# Nanobody substitutions against Cas2

The target is the CRISPR-associated endoribonuclease Cas2 from a Chloroflexota bacterium.

Target sequence: MRYLISYDLRAPNRDYERLYSALDGIGAKRVLESAWAVQVTNMGAAGIRDWVRQYTDDDDGVLVSPLQTDWAAWRAQVNINDV

Starting nanobody, numbered sequentially: QVQLQESGGGLVQAGGSLTLSCAVSGLTFSDIVVGWFRQAPGKEREFVAAIVTIVDIKYYTDSVKGRFTISRDNAKNTVFLQMNSLKPEDTAVYYCAALDLANYRKRDNPDDYDYWGQGTQVTVSS

The predicted pose of the binder on its target:
Amino acid sequence: MRYLISYDLRAPNRDYERLYSALDGIGAKRVLESAWAVQVTNMGAAGIRDWVRQYTDDDDGVLVSPLQTDWAAWRAQVNINDV
Amino acid sequence: QVQLQESGGGLVQAGGSLTLSCAVSGLTFSDIVVGWFRQAPGKEREFVAAIVTIVDIKYYTDSVKGRFTISRDNAKNTVFLQMNSLKPEDTAVYYCAALDLANYRKRDNPDDYDYWGQGTQVTVSS
């Protein structure tokens, strides 16, 4: 299933490059500055959120939602159909 | 201390099968890529297969697709390489290696892997 991962990164001193590397490593593609799309078959939204939170601060926001076929984007960095 | 321990190598006839194992300790198993590389005498290490453990996504070099299967057992922190339909050109020392997803670069480049096992010999006789 395709998921949208979105976050609010609020810890200015934390090294978020580890988050970006980890998302890249699981095959996620960056759609917008704070939004990624990923194809995952072995876990649901809560599992993805909990895994992402290992790379974020407790004050950060993380949202994970299924991405249905009726999506639209403007100035996205990738075509979600290619995820 | 990080340790990767390969096992399961040996001598096998062409057309035969072997299963290699890589036991991983000292790393968070859900946060790594585990790769298999091989090195024949006089050649560079070459990529064979990799698994992204958390999402169970698998990659293979073209010459082993359909013959080799990579898998993992999260309870044992172990990755397996099932090698079927073995050919003499598969003869090599096989290495498992680990790459922390926090430092991810390329899964098929040996220079991007931080931790290496000792290697296990696979010999395929004709």
């Amino acid at each position: 299933m395709r998921y949208l991962i979105s976050y609010d990164l609020r810890a200015p001193n934390r090294d978020y490059e580890r988050l970006y590397s980890a998302l890249d490593g699981i095959g996620a593609k960056r759609v917008l500055e704070s939004a990624w799309a990923v194809q995952v078959t072995n876990m649901g939204a809560a599992g993805i959120r909990d895994w992402v939170r290992q790379y974020t601060d407790d004050d950060d926001g993380v949202l994970v939602s299924p991405l249905q076929t009726d999506w639209a984007a403007w100035r996205a960095q990738v075509n979600i159909n290619d995820v | 201390q990080v340790q990767l321990q390969e096992s399961g190598g040996g001598l096998v006839q062409a057309g035969g099968s072997l299963t290699l194992s890589c036991a991983v300790s000292g790393l968070t198993f859900s946060d790594i890529v585990v790769g298999w590389f091989r090195q024949a005498p006089g050649k560079e290490r070459e990529f064979v297969a990799a698994i992204v453990t958390i999402v169970d996504i698998k990659y293979y070099t073209d010459s082993v697709k359909g013959r080799f299967t990579i898998s993992r057992d999260n309870a044992k922190n172990t990755v397996f390489l099932q090698m079927n339909s073995l050919k003499p050109e598969d003869t090599a020392v096989y290495y498992c290696a680990a790459l922390d997803l926090a430092n991810y670069r390329k899964r098929d480049n040996p220079d991007d892997y931080d931790y290496w096992g000792q290697g296990t010999q696979v010999t395929v006789s004709s």

All structures and binding effects here are computed predictions, untested by experiment.

## Mutant 1

The binder takes I to Y at position 54 and L to Y at position 101. I54 rests on target M43 and W51, with a backbone hydrogen bond to N42, while L101 lies against target A22 and G25. Predicted classification: strongly affinity-reducing. No reliable pose emerges, suggesting that at least one tyrosine is too bulky.

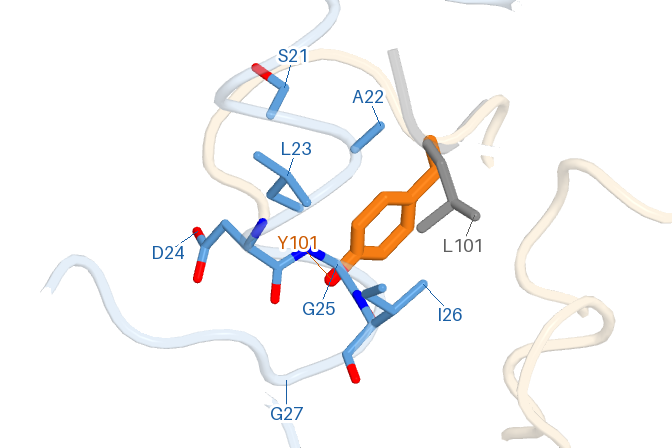
L to Y at position 101, overlaid on the parent's pose near target S21 to G27, with the old side chain gray, the new orange and the target blue. Only one of the repeated predictions is pictured each time, with dashes for its possible hydrogen bonds; the text follows the consensus of the predictions, so the two can differ.

## Mutant 2

A to G at position 102 removes a methyl group from a residue touching target R18 and S21. Modeling suggests that the binder gains affinity, and this mutant becomes the parent. Glycine only grazes the target, but binder D100 gains a salt bridge to target R18, probably because the pair now has room to meet.

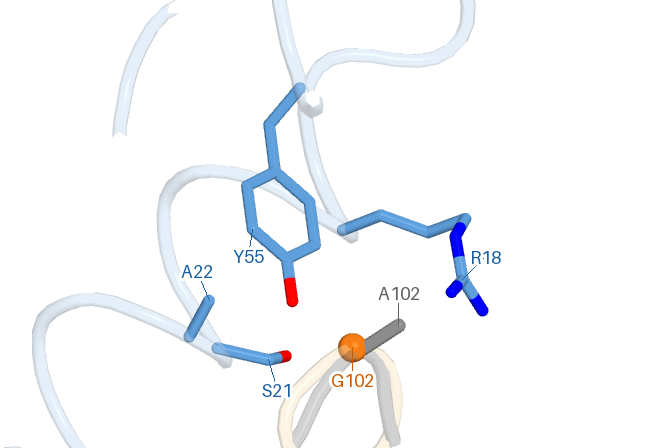
A to G at position 102, beside target R18, S21, A22 and Y55.

## Mutant 3

S to H at position 30 accompanies N to Y at position 103. S30 has a backbone hydrogen bond to target W51, and N103 brushes target R18 and S21. Next to the parent, this mutant is predicted to bind worse. Y103 leans on R18, but H30 loses the W51 bond, which may outweigh that gain.

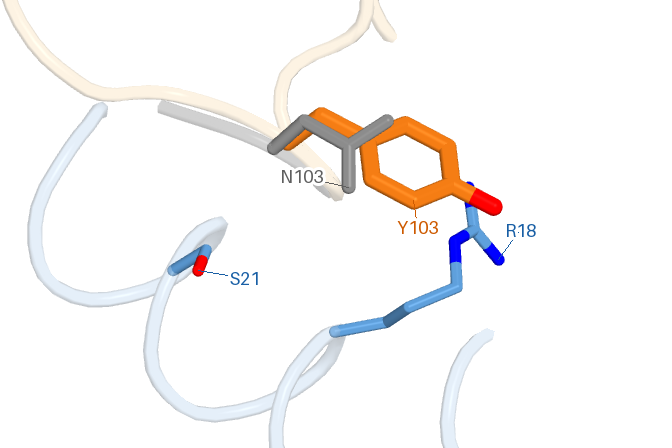
N to Y at position 103, beside target R18 and S21.

## Mutant 4

G to S at position 102 adds a small side chain where glycine skims target E17, R18, S21, A22 and Y55. Predicted classification: affinity-reducing. Serine presses against R18 and Y55, and binder D100 loses its salt bridge, apparently the more valuable contact.

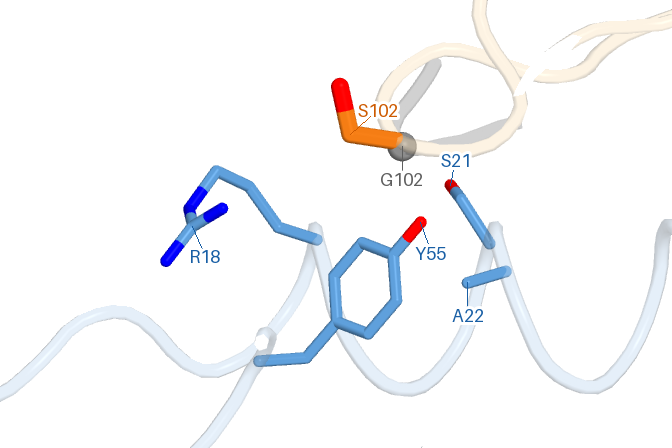
G to S at position 102, near target R18 and Y55.

## Mutant 5

G to W at position 102 puts the largest side chain where glycine lightly meets target R18 and Y55. Modeling suggests a large loss of affinity. The binder has no dependable placement, perhaps because the indole crowds the target helices.

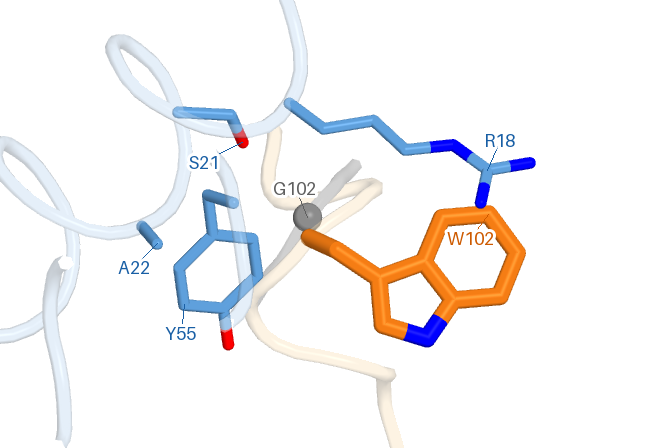
G to W at position 102, near target R18 and Y55.

## Mutant 6

The substitutions are S to D at position 30, which hydrogen-bonds to target W51, and G to D at position 102, beside target R18. Next to the parent, predicted binding is far worse. The pose is uncertain, so contacts cannot show which aspartate is responsible.

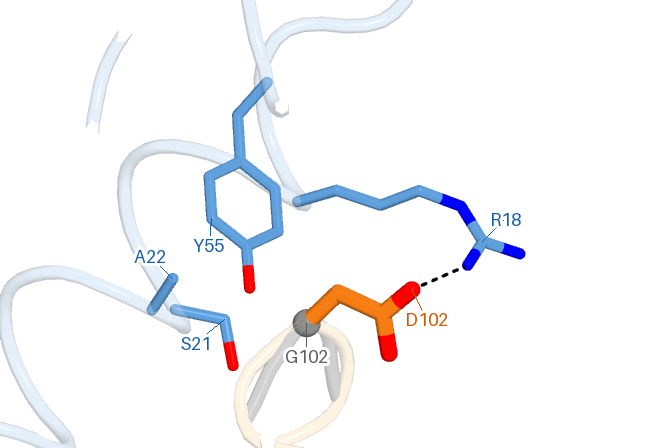
G to D at position 102, near target R18 and S21.

## Mutant 7

I to D at position 54 comes with D to Y at position 56. I54 covers target M43 and W51, while D56 grazes target N42. Predicted classification: strongly affinity-reducing. No convincing complex forms. Placing a charge on a hydrophobic patch is a plausible cause, though neither substitution is tested alone.

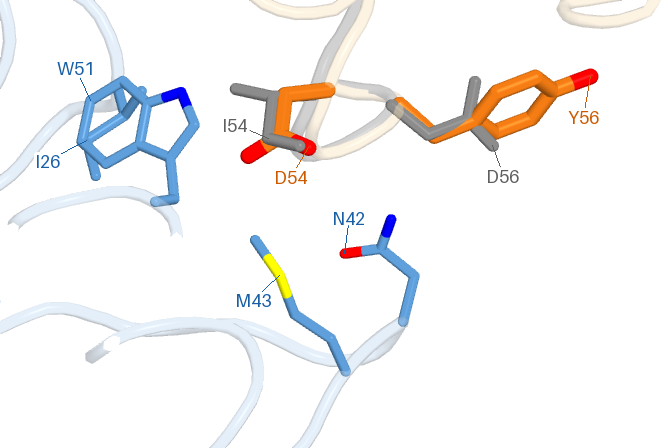
I to D at position 54 and D to Y at position 56, overlaid on the parent's pose near target N42, M43 and W51.

## Mutant 8

This mutant combines D to N at position 31 with T to V at position 53. D31 hydrogen-bonds to target W51 and Y55, whereas T53 has no stable target contact. Modeling suggests a gain in affinity, and both substitutions enter the parent. N31 bonds to target W51 and Q54, and V53 stays off the interface. A neutral amide may be easier to bury than a carboxylate, or valine may help shape CDR2.

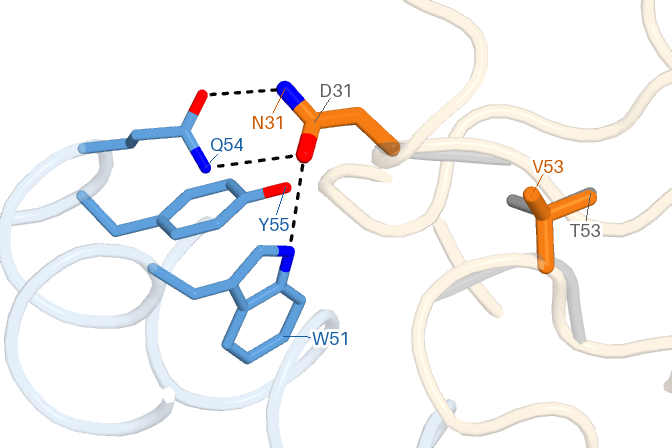
D to N at position 31 and T to V at position 53, with target W51, Q54 and Y55.

## Mutant 9

S to G at position 30 is paired with I to V at position 57. S30 makes a backbone hydrogen bond to target W51, and I57 just reaches target I26 and Q39. Next to the parent, this mutant is predicted to bind better, so both substitutions are kept. G30 preserves the bond, while V57 makes no lasting contact. The contacts do not explain the gain.

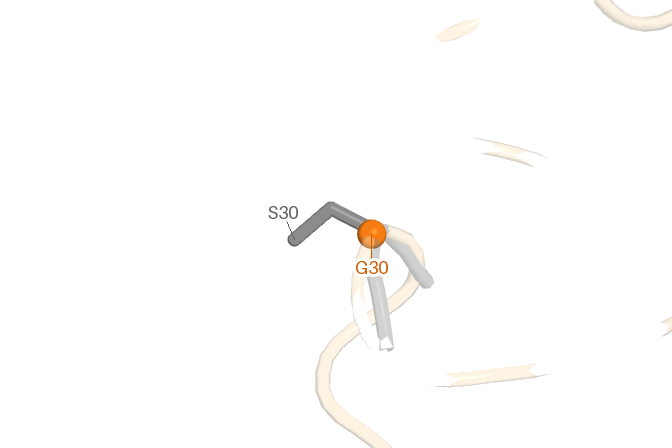
S to G at position 30, with no target residue close enough to draw.

## Mutant 10

The binder takes L to M at position 101, against target A22 and G25, and G to T at position 102, beside target R18. Predicted classification: strongly affinity-reducing. Methionine extends to target I26 and W51, and threonine meets target R18 and Y55. However, binder D100 loses its salt bridge, as it does with serine alone, making threonine the likelier cause.

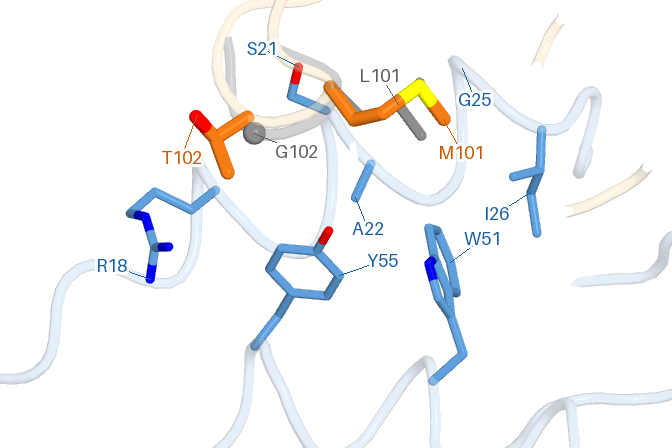
L to M at position 101 and G to T at position 102, with target R18, A22, I26 and W51.

## Mutant 11

G to M at position 30 and G to D at position 102 replace glycines that bond to target W51 and skim target R18, respectively. Modeling suggests a steep drop in affinity. D102 forms its own salt bridge to R18 and hydrogen-bonds to target S21 and Y55. These contacts seemingly cannot repay the loss of both the binder's D100 bridge and the bond from position 30.

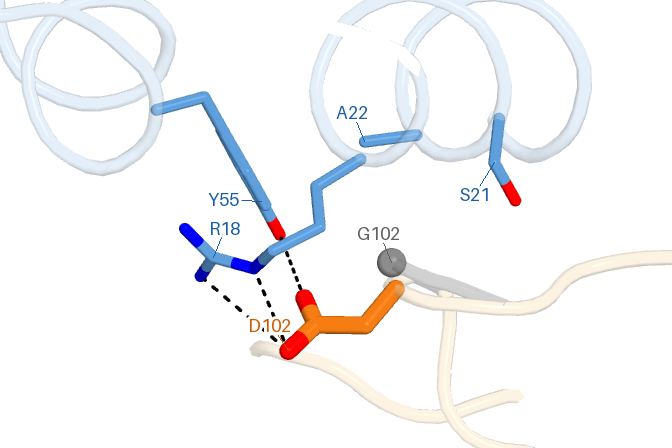
G to D at position 102, among target R18, S21, A22 and Y55.

## Mutant 12

V to P at position 52 accompanies Y to F at position 104. V52 touches target I26, and Y104 lies over target D24 and G25, with a backbone hydrogen bond to S21. Next to the parent, predicted binding is far worse. Both new residues remain against the target, but that S21 bond disappears. Proline may distort CDR2, or the tyrosine hydroxyl may matter.

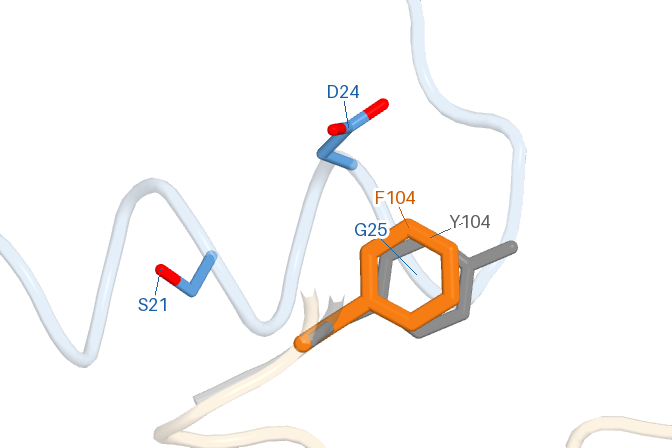
Y to F at position 104, beside target S21, D24 and G25.

## Mutant 13

G to W at position 102 recurs on the current parent, whose glycine still grazes target R18 and Y55. Predicted classification: strongly affinity-reducing. This time tryptophan settles against both residues, but binder D100 loses its salt bridge, again suggesting competition for R18.

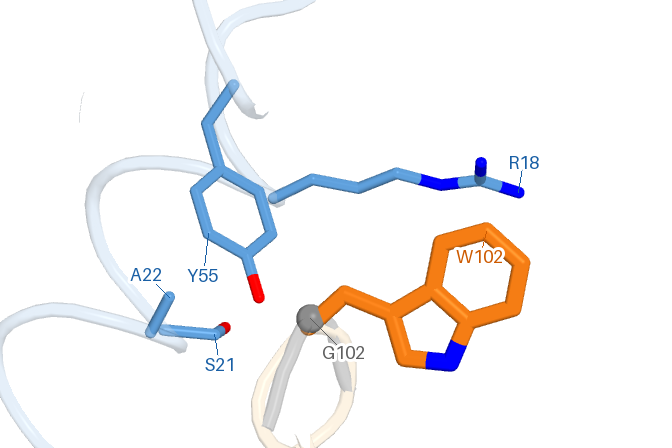
G to W at position 102, among target R18, S21, A22 and Y55.

## Mutant 14

The substitutions are N to F at position 31 and D to W at position 56. In this parent, N31 hydrogen-bonds to target W51, Q54 and Y55, and D56 brushes target N42. Modeling suggests that the binder loses affinity. The new rings rest on the same neighbors, but phenylalanine cannot supply the amide's hydrogen bonds, a likely cost.

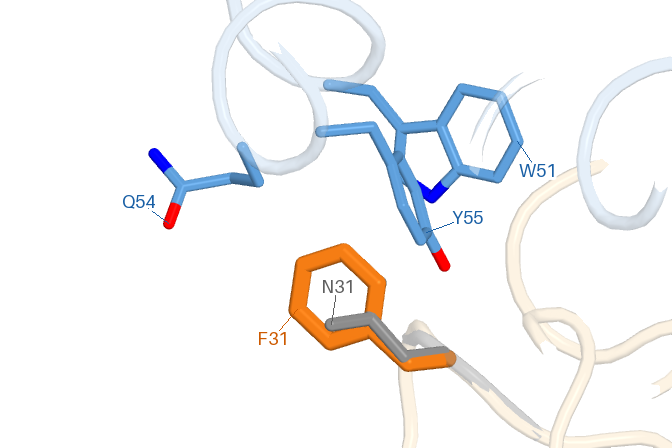
N to F at position 31, beside target W51, Q54 and Y55.

## Mutant 15

L to P at position 101 alters a residue that sits on target A22 and G25 and makes backbone hydrogen bonds with S21 and A22. Next to the parent, this mutant is expected to bind far worse. No trustworthy pose is found. Proline lacks a backbone NH and restricts the loop, which could disrupt those bonds.

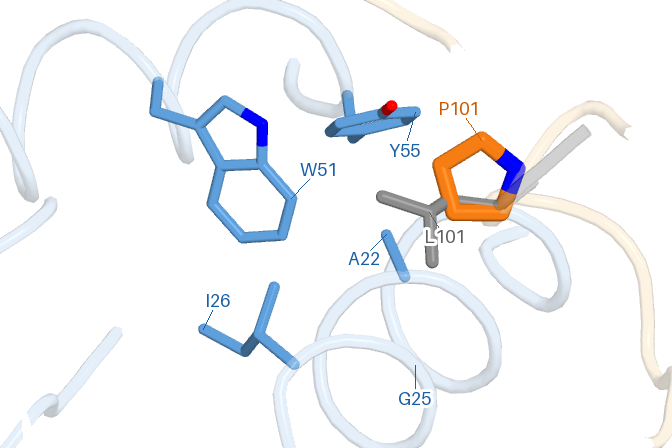
L to P at position 101, near target A22, G25 and I26.

## Mutant 16

G to D at position 102, beside target R18, joins Y to R at position 104, over target D24 and G25. Predicted classification: strongly affinity-reducing. The complex is too uncertain to interpret, although the result fits the other losses on replacing G102.

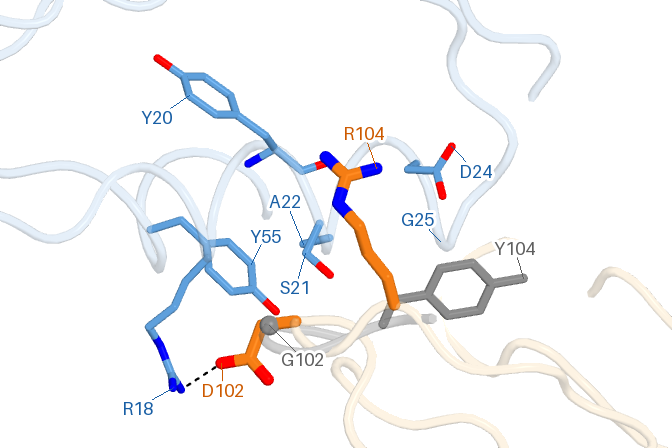
G to D at position 102 and Y to R at position 104, with target R18, S21, D24 and G25.

## Mutant 17

Y to K at position 104 removes the ring covering target D24 and G25. Modeling suggests that affinity falls. Despite the nearby acidic D24, lysine merely brushes target S21, so this surface appears to prefer a flat ring to a flexible cation.

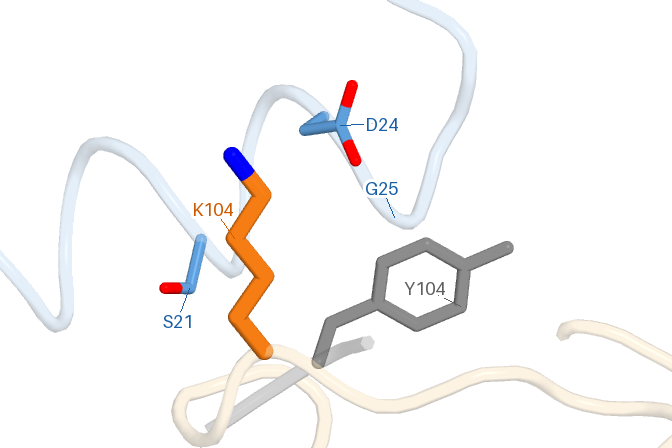
Y to K at position 104, beside target S21, D24 and G25.

## Mutant 18

T to Y at position 28 and G to Y at position 102 enlarge residues in faint contact with target Q54 and R18, respectively. Next to the parent, predicted binding is far worse. Y28 lies against Q54, and Y102 against target R18 and Y55. Binder D100 again loses its salt bridge, which probably outweighs the added packing.

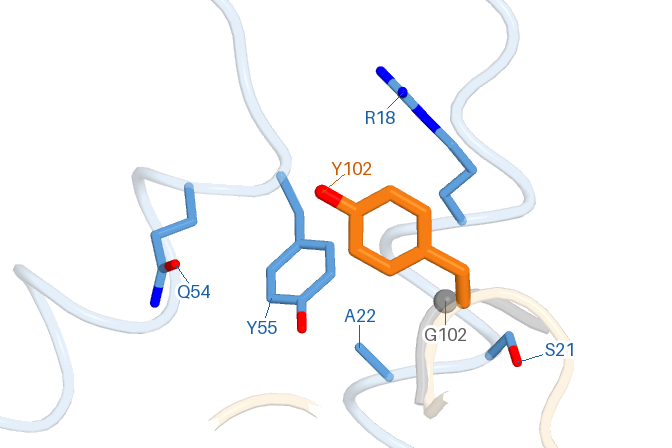
G to Y at position 102, near target R18, Q54 and Y55.

## The best design and what the target favors

Mutant 9 is the best design, with predicted binding far better than that of the starting nanobody. It carries G30, N31, V53, V57 and G102.

Final sequence: QVQLQESGGGLVQAGGSLTLSCAVSGLTFGNIVVGWFRQAPGKEREFVAAIVVIVDVKYYTDSVKGRFTISRDNAKNTVFLQMNSLKPEDTAVYYCAALDLGNYRKRDNPDDYDYWGQGTQVTVSS

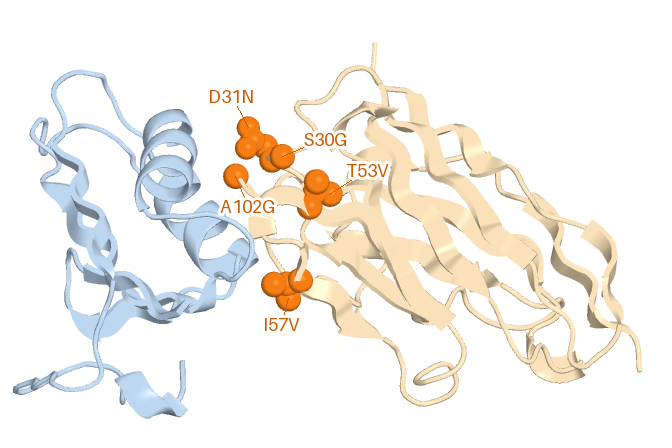
The final complex, with the target pale blue, the binder pale orange and side chains that differ from the start as orange spheres.

In CDR3, the predictions favor glycine at position 102, apparently leaving room for binder D100 to pair with target R18. This is the only gain traced to a single substitution. They also favor leucine at 101 and tyrosine at 104, lying along the target helix from S21 to G25 and secured by backbone hydrogen bonds.

In CDR1, the favored design has glycine at 30 and a neutral amide at 31, hydrogen-bonding to the target's W51, Q54 and Y55 patch. In CDR2, aliphatic V52, I54 and V55 cover target I26, V40, M43 and W51. Evidence for these two loops is less direct, because their substitutions all come in pairs and V55 is never varied.

The models argue against a side chain at 102, proline at 101 and lysine at 104, and more tentatively against charge or bulk at 54 and large residues at 30 or 31. Extra packing repeatedly fails to improve predicted binding when an existing salt bridge or hydrogen bond is lost.